Minibinder variants against a Ligilactobacillus RloB domain-containing protein

The target was an RloB domain-containing protein from Ligilactobacillus.

Target sequence: MSRRKSKKKSNPPQIHVYCEGESEKIYLETLRNLIGIKNRHKLVVNSERKQGIDLYNYVRNKYKRHDFEYSPVDIIIVVDKDDTAIDELEKLKNKCLESDYLLIYSNTCFELWLLLHFEKVTFFTTRENLKYRLSNLLGRNYKKTDKRFFEQVVMNYDVALSNAAKMKSGIPDFEKNPYTNMFELLSKYFNMN

Starting binder sequence: MSLAEQAEALMEKNFKDFPEAKKAMKDFQKAGMEDPSPDEMSPETLKALKKLLKAKMKALEELAGSPEKLKKFRANFNEAYIVAFKAINSQ

This is the structural model for those sequences.
């Protein structure tokens, strides 16, 4: 057992995030390291390489065990819409509500959130056109695991929040494109100025 | 005019009232352009980035009472930062 730095039985509340891919994990960990988490909570981010309802089922099964059911104060599922059928997304949403998990999703994919750090997005998004726009911004090919890029992106998290402000979910419709509610994750858990 | 020169011109224009942000962004651009690391920022570049974030946060705190000035500063910061970002990444 590693030495606790004189903190007696003081385990900070943990927030557990489960993402489909490595890009989301690197981004969130970079942002955490740069601006921190509210209330000195501990953010734990996992990349499972599972999609949609399969990710939910994996996470749900994991927390049926005694030890994990008492560890996190909140569980967050982060998914891309991609080609997922609308009825599958509604099913996923309902299961997350039943389990009190926060569902974060992006139409078409997470790269929308990255692009919002630099510009408004008013066009219909695809994975291909989002990667193209990010590559143009970089002046080189965008790569999903480019930590150096993510360290530069997070500087503008407040711009991303502003550009996402018009993405209200007043009429929830999984066909809305572009759409992301990633701002809910940031606003709820990260230190924001 | 190079991207680096364009970024510096924007820093002069956009940060007339924010000399800490101006200096921090110039320092970050210089550090980033000289940084040979392919996958992660060097300690020196990361330090410059953290100083830039600190300068940005300080300015945002000073402007917290004025939504109009806050919005303007964010736009000005983003405009200069995007060009500095391109200068660093298109080497």
């Amino acid at each position: 057992m590693s030495r606790r730095k004189s903190k007696k039985k003081s385990n900070p509340p943990q927030i557990h995030v489960y993402c489909e891919g490595e890009s989301e994990k690197i981004y969130l960990e970079t942002l955490r390291n740069l601006i921190g988490i509210k209330n000195r909570h501990k953010l734990v981010v996992n990349s499972e390489r599972k999609q949609g309802i399969d990710l939910y089922n994996y996470v749900r099964n994991k927390y049926k065990r005694h030890d994990f059911e008492y560890s996190p104060v909140d569980i967050i599922i982060v998914v891309d819409k991609d080609d997922t059928a609308i009825d599958e997304l509604e099913k996923l949403k309902n299961k997350c509500l039943e389990s009190d998990y926060l569902l974060i999703y992006s139409n078409t994919c997470f790269e929308l959130w990255l692009l919002l750090h630099f510009e408004k997005v008013t066009f219909f998004t695809t994975r291909e056109n989002l990667k193209y726009r990010l590559s143009n911004l970089l002046g080189r090919n965008y790569k999903k695991t480019d930590k150096r890029f993510f360290e530069q992106v997070v500087m503008n998290y407040d711009v991303a929040l502003s550009n996402a402000a018009k993405m209200k979910s007043g009429i929830p419709d999984f066909e809305k494109n572009p759409y992301t509610n990633m701002f809910e994750l940031l606003s709820k858990y990260f230190n924001m100025n | 005019m190079s991207l680096a020169e364009q970024a510096e011109a924007l820093m002069e224009k956009n940060f007339k009232d924010f000399p800490e942000a101006k200096k921090a962004m110039k320092d970050f651009q210089k550090a980033g352009m000289e940084d040979p690391s392919p996958d992660e920022m060097s300690p020196e570049t990361l330090k410059a980035l953290k100083k830039l974030l600190k300068a940005k946060m300080k300015a945002l705190e000073e402007l917290a009472g004025s939504p109009e000035k806050l919005k303007k500063f964010r736009a000005n910061f983003n405009e200069a930062y995007i060009v500095a970002f391109k200068a660093i990444n298109s080497q």

Every structure and change in binding here was predicted by computer, not measured in the lab.

Trial 1. We began with K71E in the binder's fourth helix, where Lys71 made no lasting contact with the target. Placed in the starting design, the mutation shifted predicted binding favorably, and it was carried forward. Glu71 found no steady partner either, so the contacts did not explain the gain.

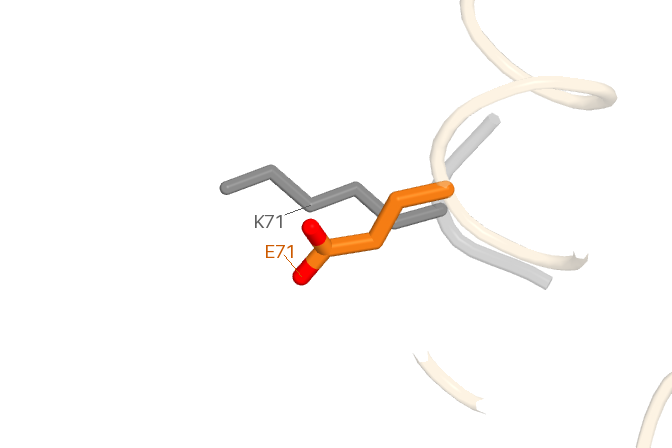
K71E, with the old side chain gray and the new one orange; target residues, blue in other close-ups, are too distant to appear. Throughout, dashed lines are the polar contacts of just the one model drawn; a bond that most other predictions lack is treated as absent in the text.

Trial 2. Further along that helix, Y81F removed the hydroxyl of Tyr81, which hydrogen-bonded to the backbone of target Gln152 while the residue lay against Met155 and Asn156. The variant looked like a worse binder in the prediction than the best design so far. Phe81 touched target Gln152 and Met155 but could not make the hydrogen bond, the likely cause of the loss.

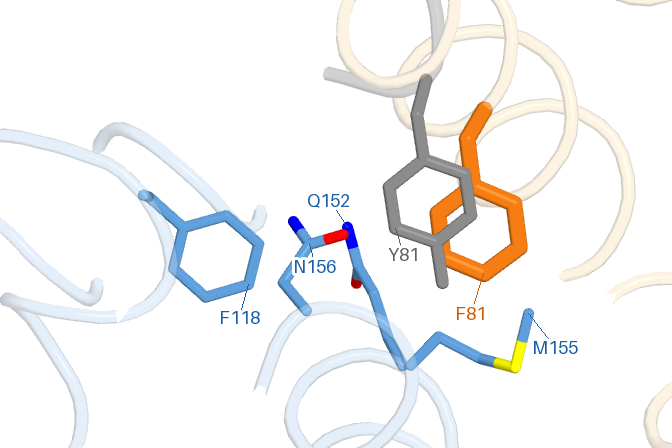
Y81F beside target Phe118, Gln152, Met155 and Asn156.

Trial 3. Near the end of the same helix, N89V replaced an asparagine that touched target Leu138 and hydrogen-bonded to Arg140 and Gln152. As a result, predicted affinity decreased. Valine merely rested against target Arg140, suggesting that the amide's hydrogen bonds mattered.

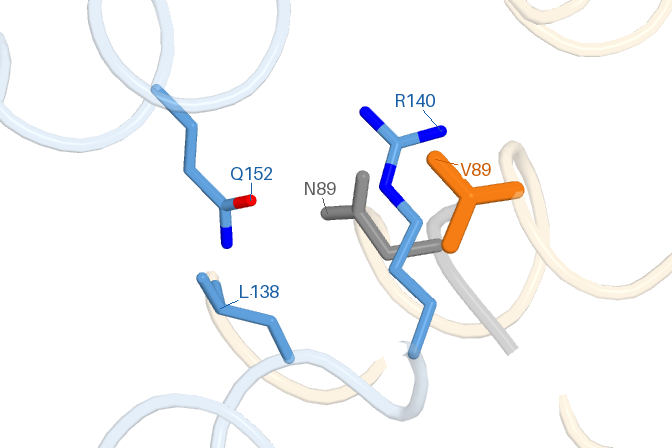
N89V with target Leu138, Arg140 and Gln152.

Trial 4. Over in the third helix, K56L replaced a lysine that lay against target Met155 and formed a salt bridge with Asp158. With this mutation, the binder's modelled hold on the target loosened. Leucine still reached target Met155, so the missing charge pair was probably responsible.

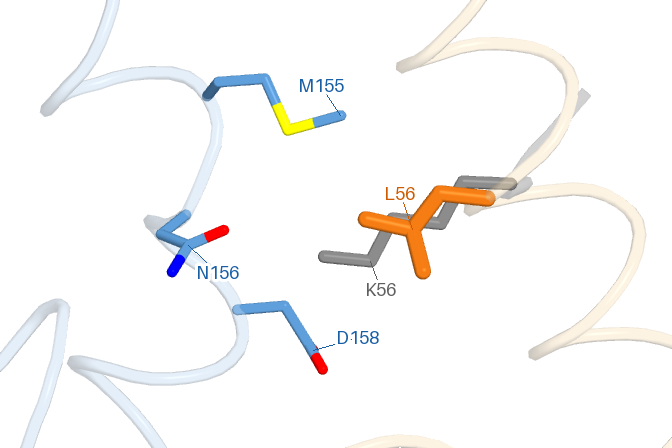
K56L near target Met155, Asn156 and Asp158.

Trial 5. N89Y brought us back to binder Asn89, with its contact to target Leu138 and its hydrogen bonds to Arg140 and Gln152. As far as predicted binding went, the mutation was detrimental. Tyrosine touched target Arg140, Arg148 and Gln152 and bonded to the Arg148 backbone, but these contacts apparently could not replace the amide's bonds.

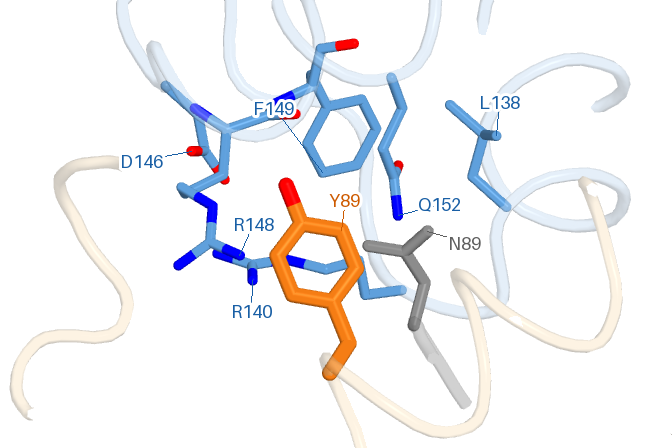
N89Y among target residues including Leu138, Arg140, Arg148 and Gln152.

Trial 6. L53Y enlarged a third-helix leucine that sat against target Leu34 and Met155. Against the best design so far, the variant roughly tied on predicted affinity and was not kept. Tyrosine retained both neighbors, added target Ile35 and Tyr157, and hydrogen-bonded to the latter. There seemed to be room for a ring, but no clear reward for it.

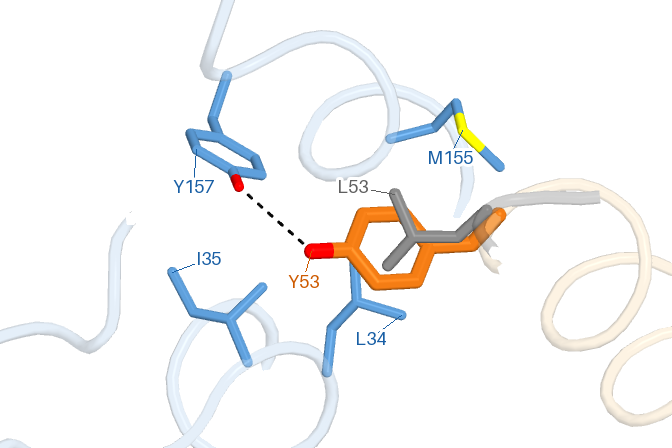
L53Y with target Leu34, Ile35, Met155 and Tyr157.

Trial 7. One turn earlier, L49I altered another leucine that leaned on target Met155. Placed in the best design so far, it left predicted binding about where it was, and leucine stayed. Isoleucine kept the contact, suggesting that either hydrophobic shape could serve.

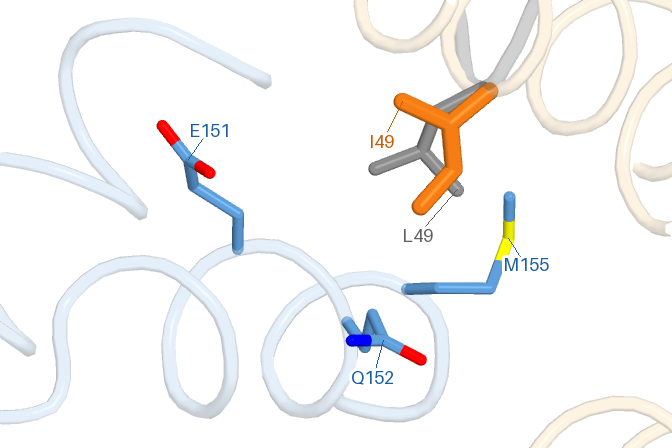
L49I near target Glu151, Gln152 and Met155.

Trial 8. D39P took us into the loop before the third helix, where binder Asp39 shared a backbone-to-backbone hydrogen bond with target Arg148. As modelled, the variant looked like a worse binder than the best design so far. That bond survived, leaving the cause unclear. Proline may have strained the loop, or the negative charge may have been useful near the target's basic residues.

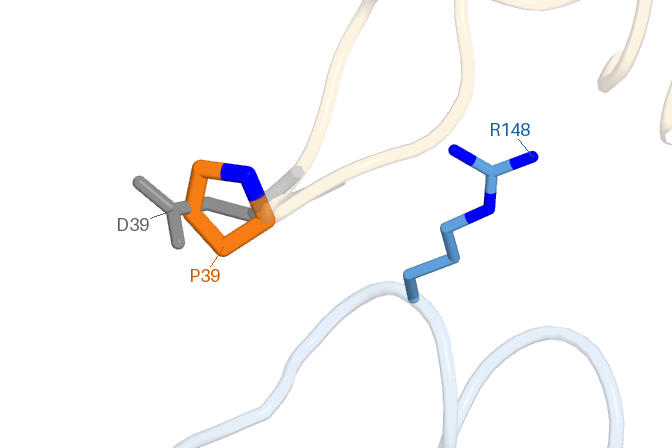
D39P beside target Arg148.

Trial 9. In the fourth helix, N78Y replaced an asparagine that touched target Val159. Computed affinity decreased as a result. Yet tyrosine kept that contact, added target Phe118 and Asn156, and hydrogen-bonded to the Phe118 backbone. Those additions did not explain the loss, though the ring's bulk may have disturbed how the helix sat.

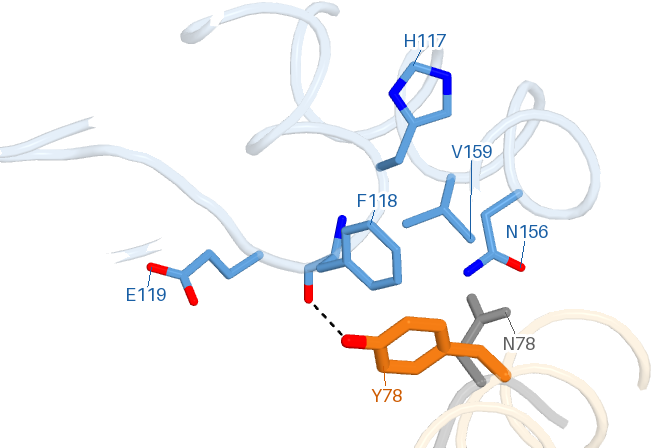
N78Y with target His117, Phe118, Glu119, Asn156 and Val159.

Trial 10. F85V shrank a fourth-helix phenylalanine that lay among target Phe118, Leu137, Leu138, Phe149 and Gln152. With this mutation, the predicted hold on the target tightened greatly, and F85V joined K71E in the best design so far. Valine reached only target Leu138 and Gln152. However, binder Tyr81 now met target Phe118, and binder Pro38 and Glu40 gained backbone hydrogen bonds to target Arg140 and Arg148, respectively, although binder Asn89 lost its bond to Arg140. Removing the ring plausibly let the surrounding interface settle better.

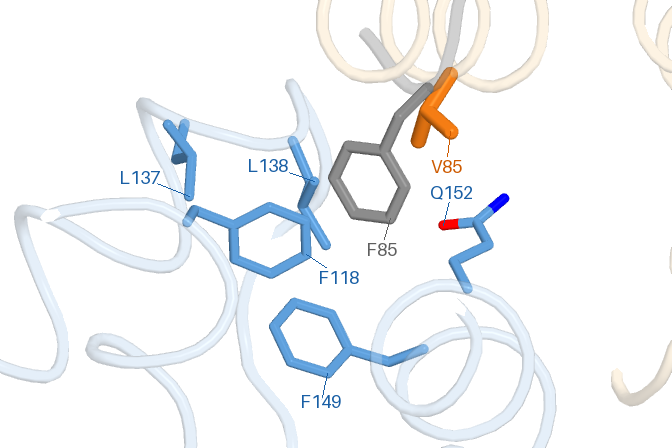
F85V among target Phe118, Leu137, Leu138, Phe149 and Gln152.

Trial 11. In the third helix, K50L replaced a lysine that only grazed target Asn33 and Leu34. For predicted binding, the mutation was highly detrimental. Leucine just brushed target Met192, while the binder's loop lost the Asp39 backbone bond to target Arg148 and the Glu40 salt bridge to target Lys147. This suggested a shifted pose, which the faint local contacts did not explain.

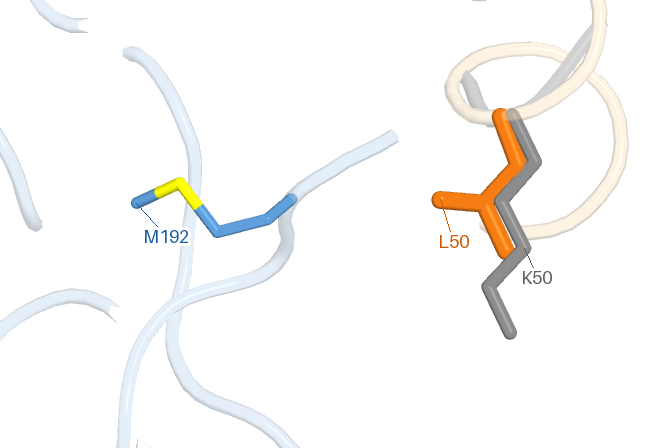
K50L near target Met192, with the old binder superimposed on the new pose.

Trial 12. N89V came up again, now alongside binder Val85. Here Asn89 touched target Arg140 and hydrogen-bonded to Gln152 and the Leu138 backbone. Against the best design so far, the variant lost heavily on predicted affinity. Valine lay against target Gly139 and Arg140 without either bond, and the binder's loop again lost links to target Lys147 and Arg148. In both settings, the amide seemed to anchor the end of the helix.

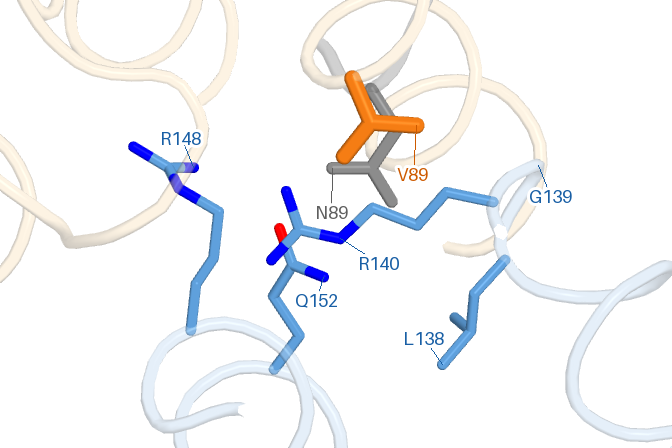
N89V with target Leu138, Gly139, Arg140, Arg148 and Gln152.

Trial 13. In the loop, M41L changed a methionine that touched target Glu151 and Gln152 and bonded to Glu151 through its own backbone. Introduced into the best design so far, it left computed binding essentially unchanged and was not adopted. Leucine lay against target Arg148 and Glu151 and preserved the backbone bond, which may have mattered more than the exact side chain.

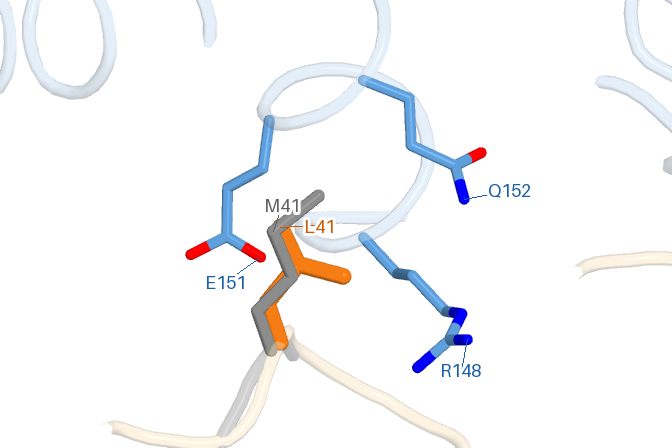
M41L beside target Arg148, Glu151 and Gln152.

Trial 14. V85Y put an aromatic ring where binder Val85 touched target Leu138 and Gln152. In the prediction, this variant looked like a far worse binder than the best design so far. Tyrosine kept both contacts and added target Phe118, but like phenylalanine, it was probably too bulky for the helix to sit well.

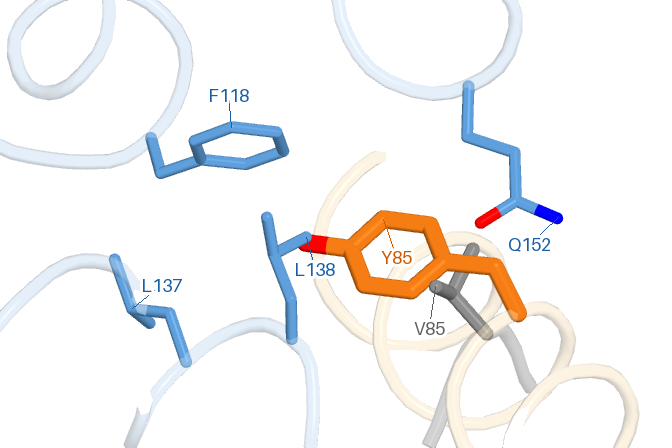
V85Y with target Phe118, Leu137, Leu138 and Gln152.

Trial 15. V85W exchanged that same valine, resting on target Leu138 and Gln152, for tryptophan. As a result, predicted affinity fell steeply. The ring also reached target Phe118 and Val153, but the contacts that binder Pro38, Glu40 and Tyr81 had gained with valine disappeared. That reversal supported the idea that bulk here came at a cost elsewhere.

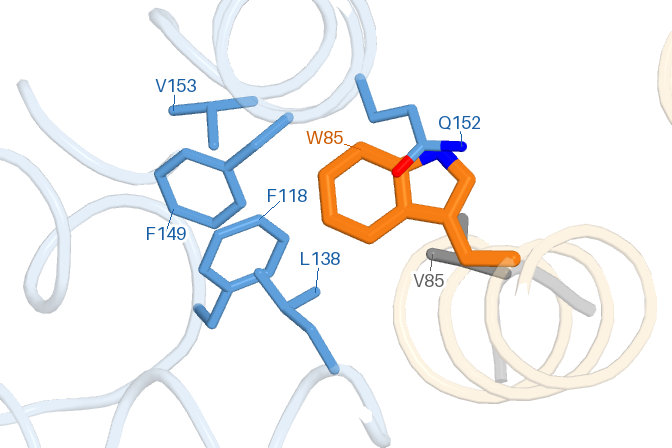
V85W among target Phe118, Leu138, Phe149, Gln152 and Val153.

Trial 16. Next door, K86P replaced a lysine lying against target Leu137 and Leu138. With this mutation, the modelled hold loosened greatly. Proline made no lasting contact, and the binder's loop lost backbone bonds to target Arg140 and Arg148. Lacking the backbone amide hydrogen that a helix relies on, proline probably distorted this stretch.

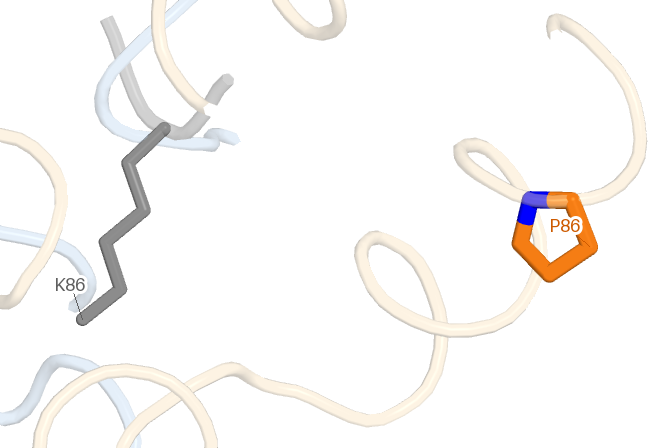
K86P, with the old binder superimposed on the new pose and no target residue near enough to appear.

Trial 17. K56E reversed the charge of binder Lys56, which now formed a salt bridge with target Asp158 and hydrogen bonds to Asn156 and the Met155 backbone. As far as predicted binding went, the mutation was severely detrimental. The variant could not be placed reliably on the target, so its contacts were unknown. Repulsion from target Asp158, on top of the lost bonds, was a likely cause.

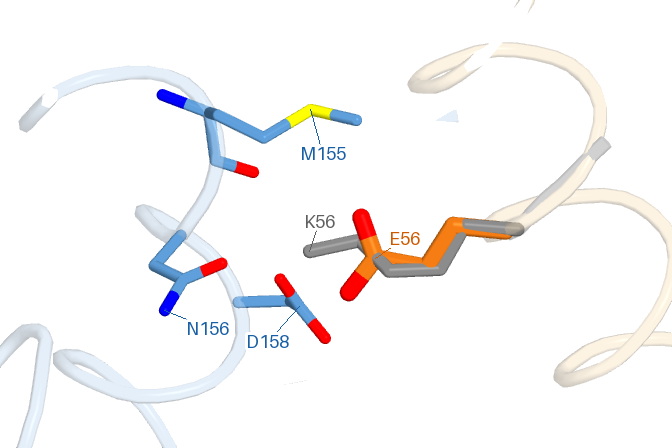
K56E, superimposed on the earlier design's pose, with target Met155, Asn156 and Asp158.

Trial 18. Back in the loop, P38A replaced a proline whose backbone hydrogen-bonded to target Arg140. The variant about tied with the best design so far on predicted affinity, and proline stayed. Alanine made the same bond, which apparently did not depend on the ring.

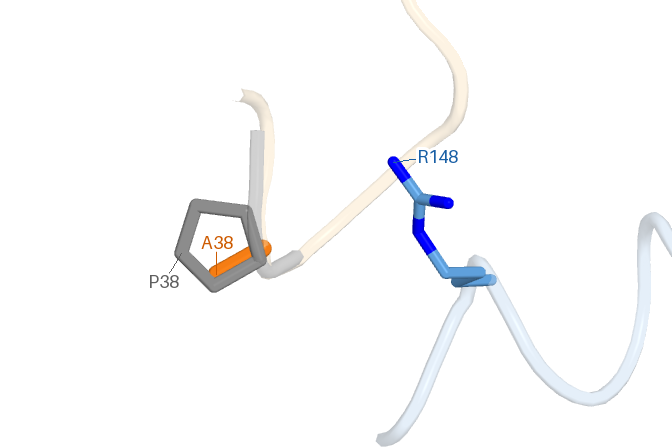
P38A near target Arg148.

The best design overall carried K71E and F85V. It was predicted to bind far better than the start, with a confidently modelled interface.

Final binder sequence: MSLAEQAEALMEKNFKDFPEAKKAMKDFQKAGMEDPSPDEMSPETLKALKKLLKAKMKALEELAGSPEKLEKFRANFNEAYIVAVKAINSQ

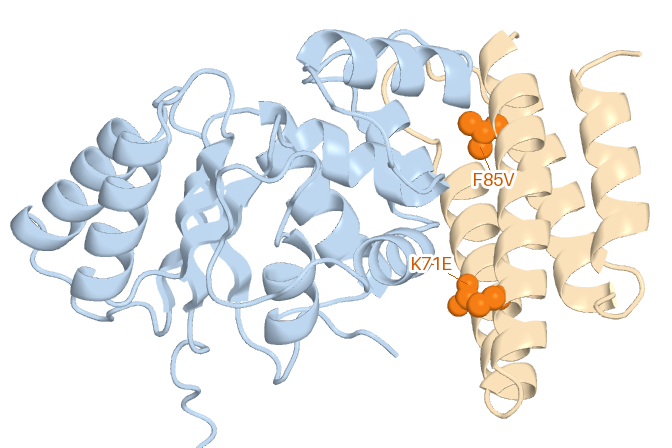
The final complex, with the target pale blue, the binder pale orange and the side chains changed by K71E and F85V as orange spheres.

So what did this target want? Along the binder's fourth helix, the predictions favored a small hydrophobic valine at 85, flanked by hydrogen-bonding Tyr81 and Asn89, both engaging target Gln152. They also preferred a compact asparagine at 78 and, for unclear reasons, glutamate at 71. In the third helix, they favored a positive Lys56 facing target Asp158, with binder Leu49, Leu52 and Leu53 gathered around target Met155. The binder's loop, from Asp35 to Met41, supplied backbone hydrogen bonds and acidic partners for target Lys147 and Arg148.

Binder positions 38, 41, 49 and 53 tolerated the mutations tried. The predictions argued against aromatic rings at 85, tyrosine at 78, proline at 39 or 86, leucine in place of Lys50, and giving up the hydroxyl at 81, the amide at 89 or the positive charge at 56.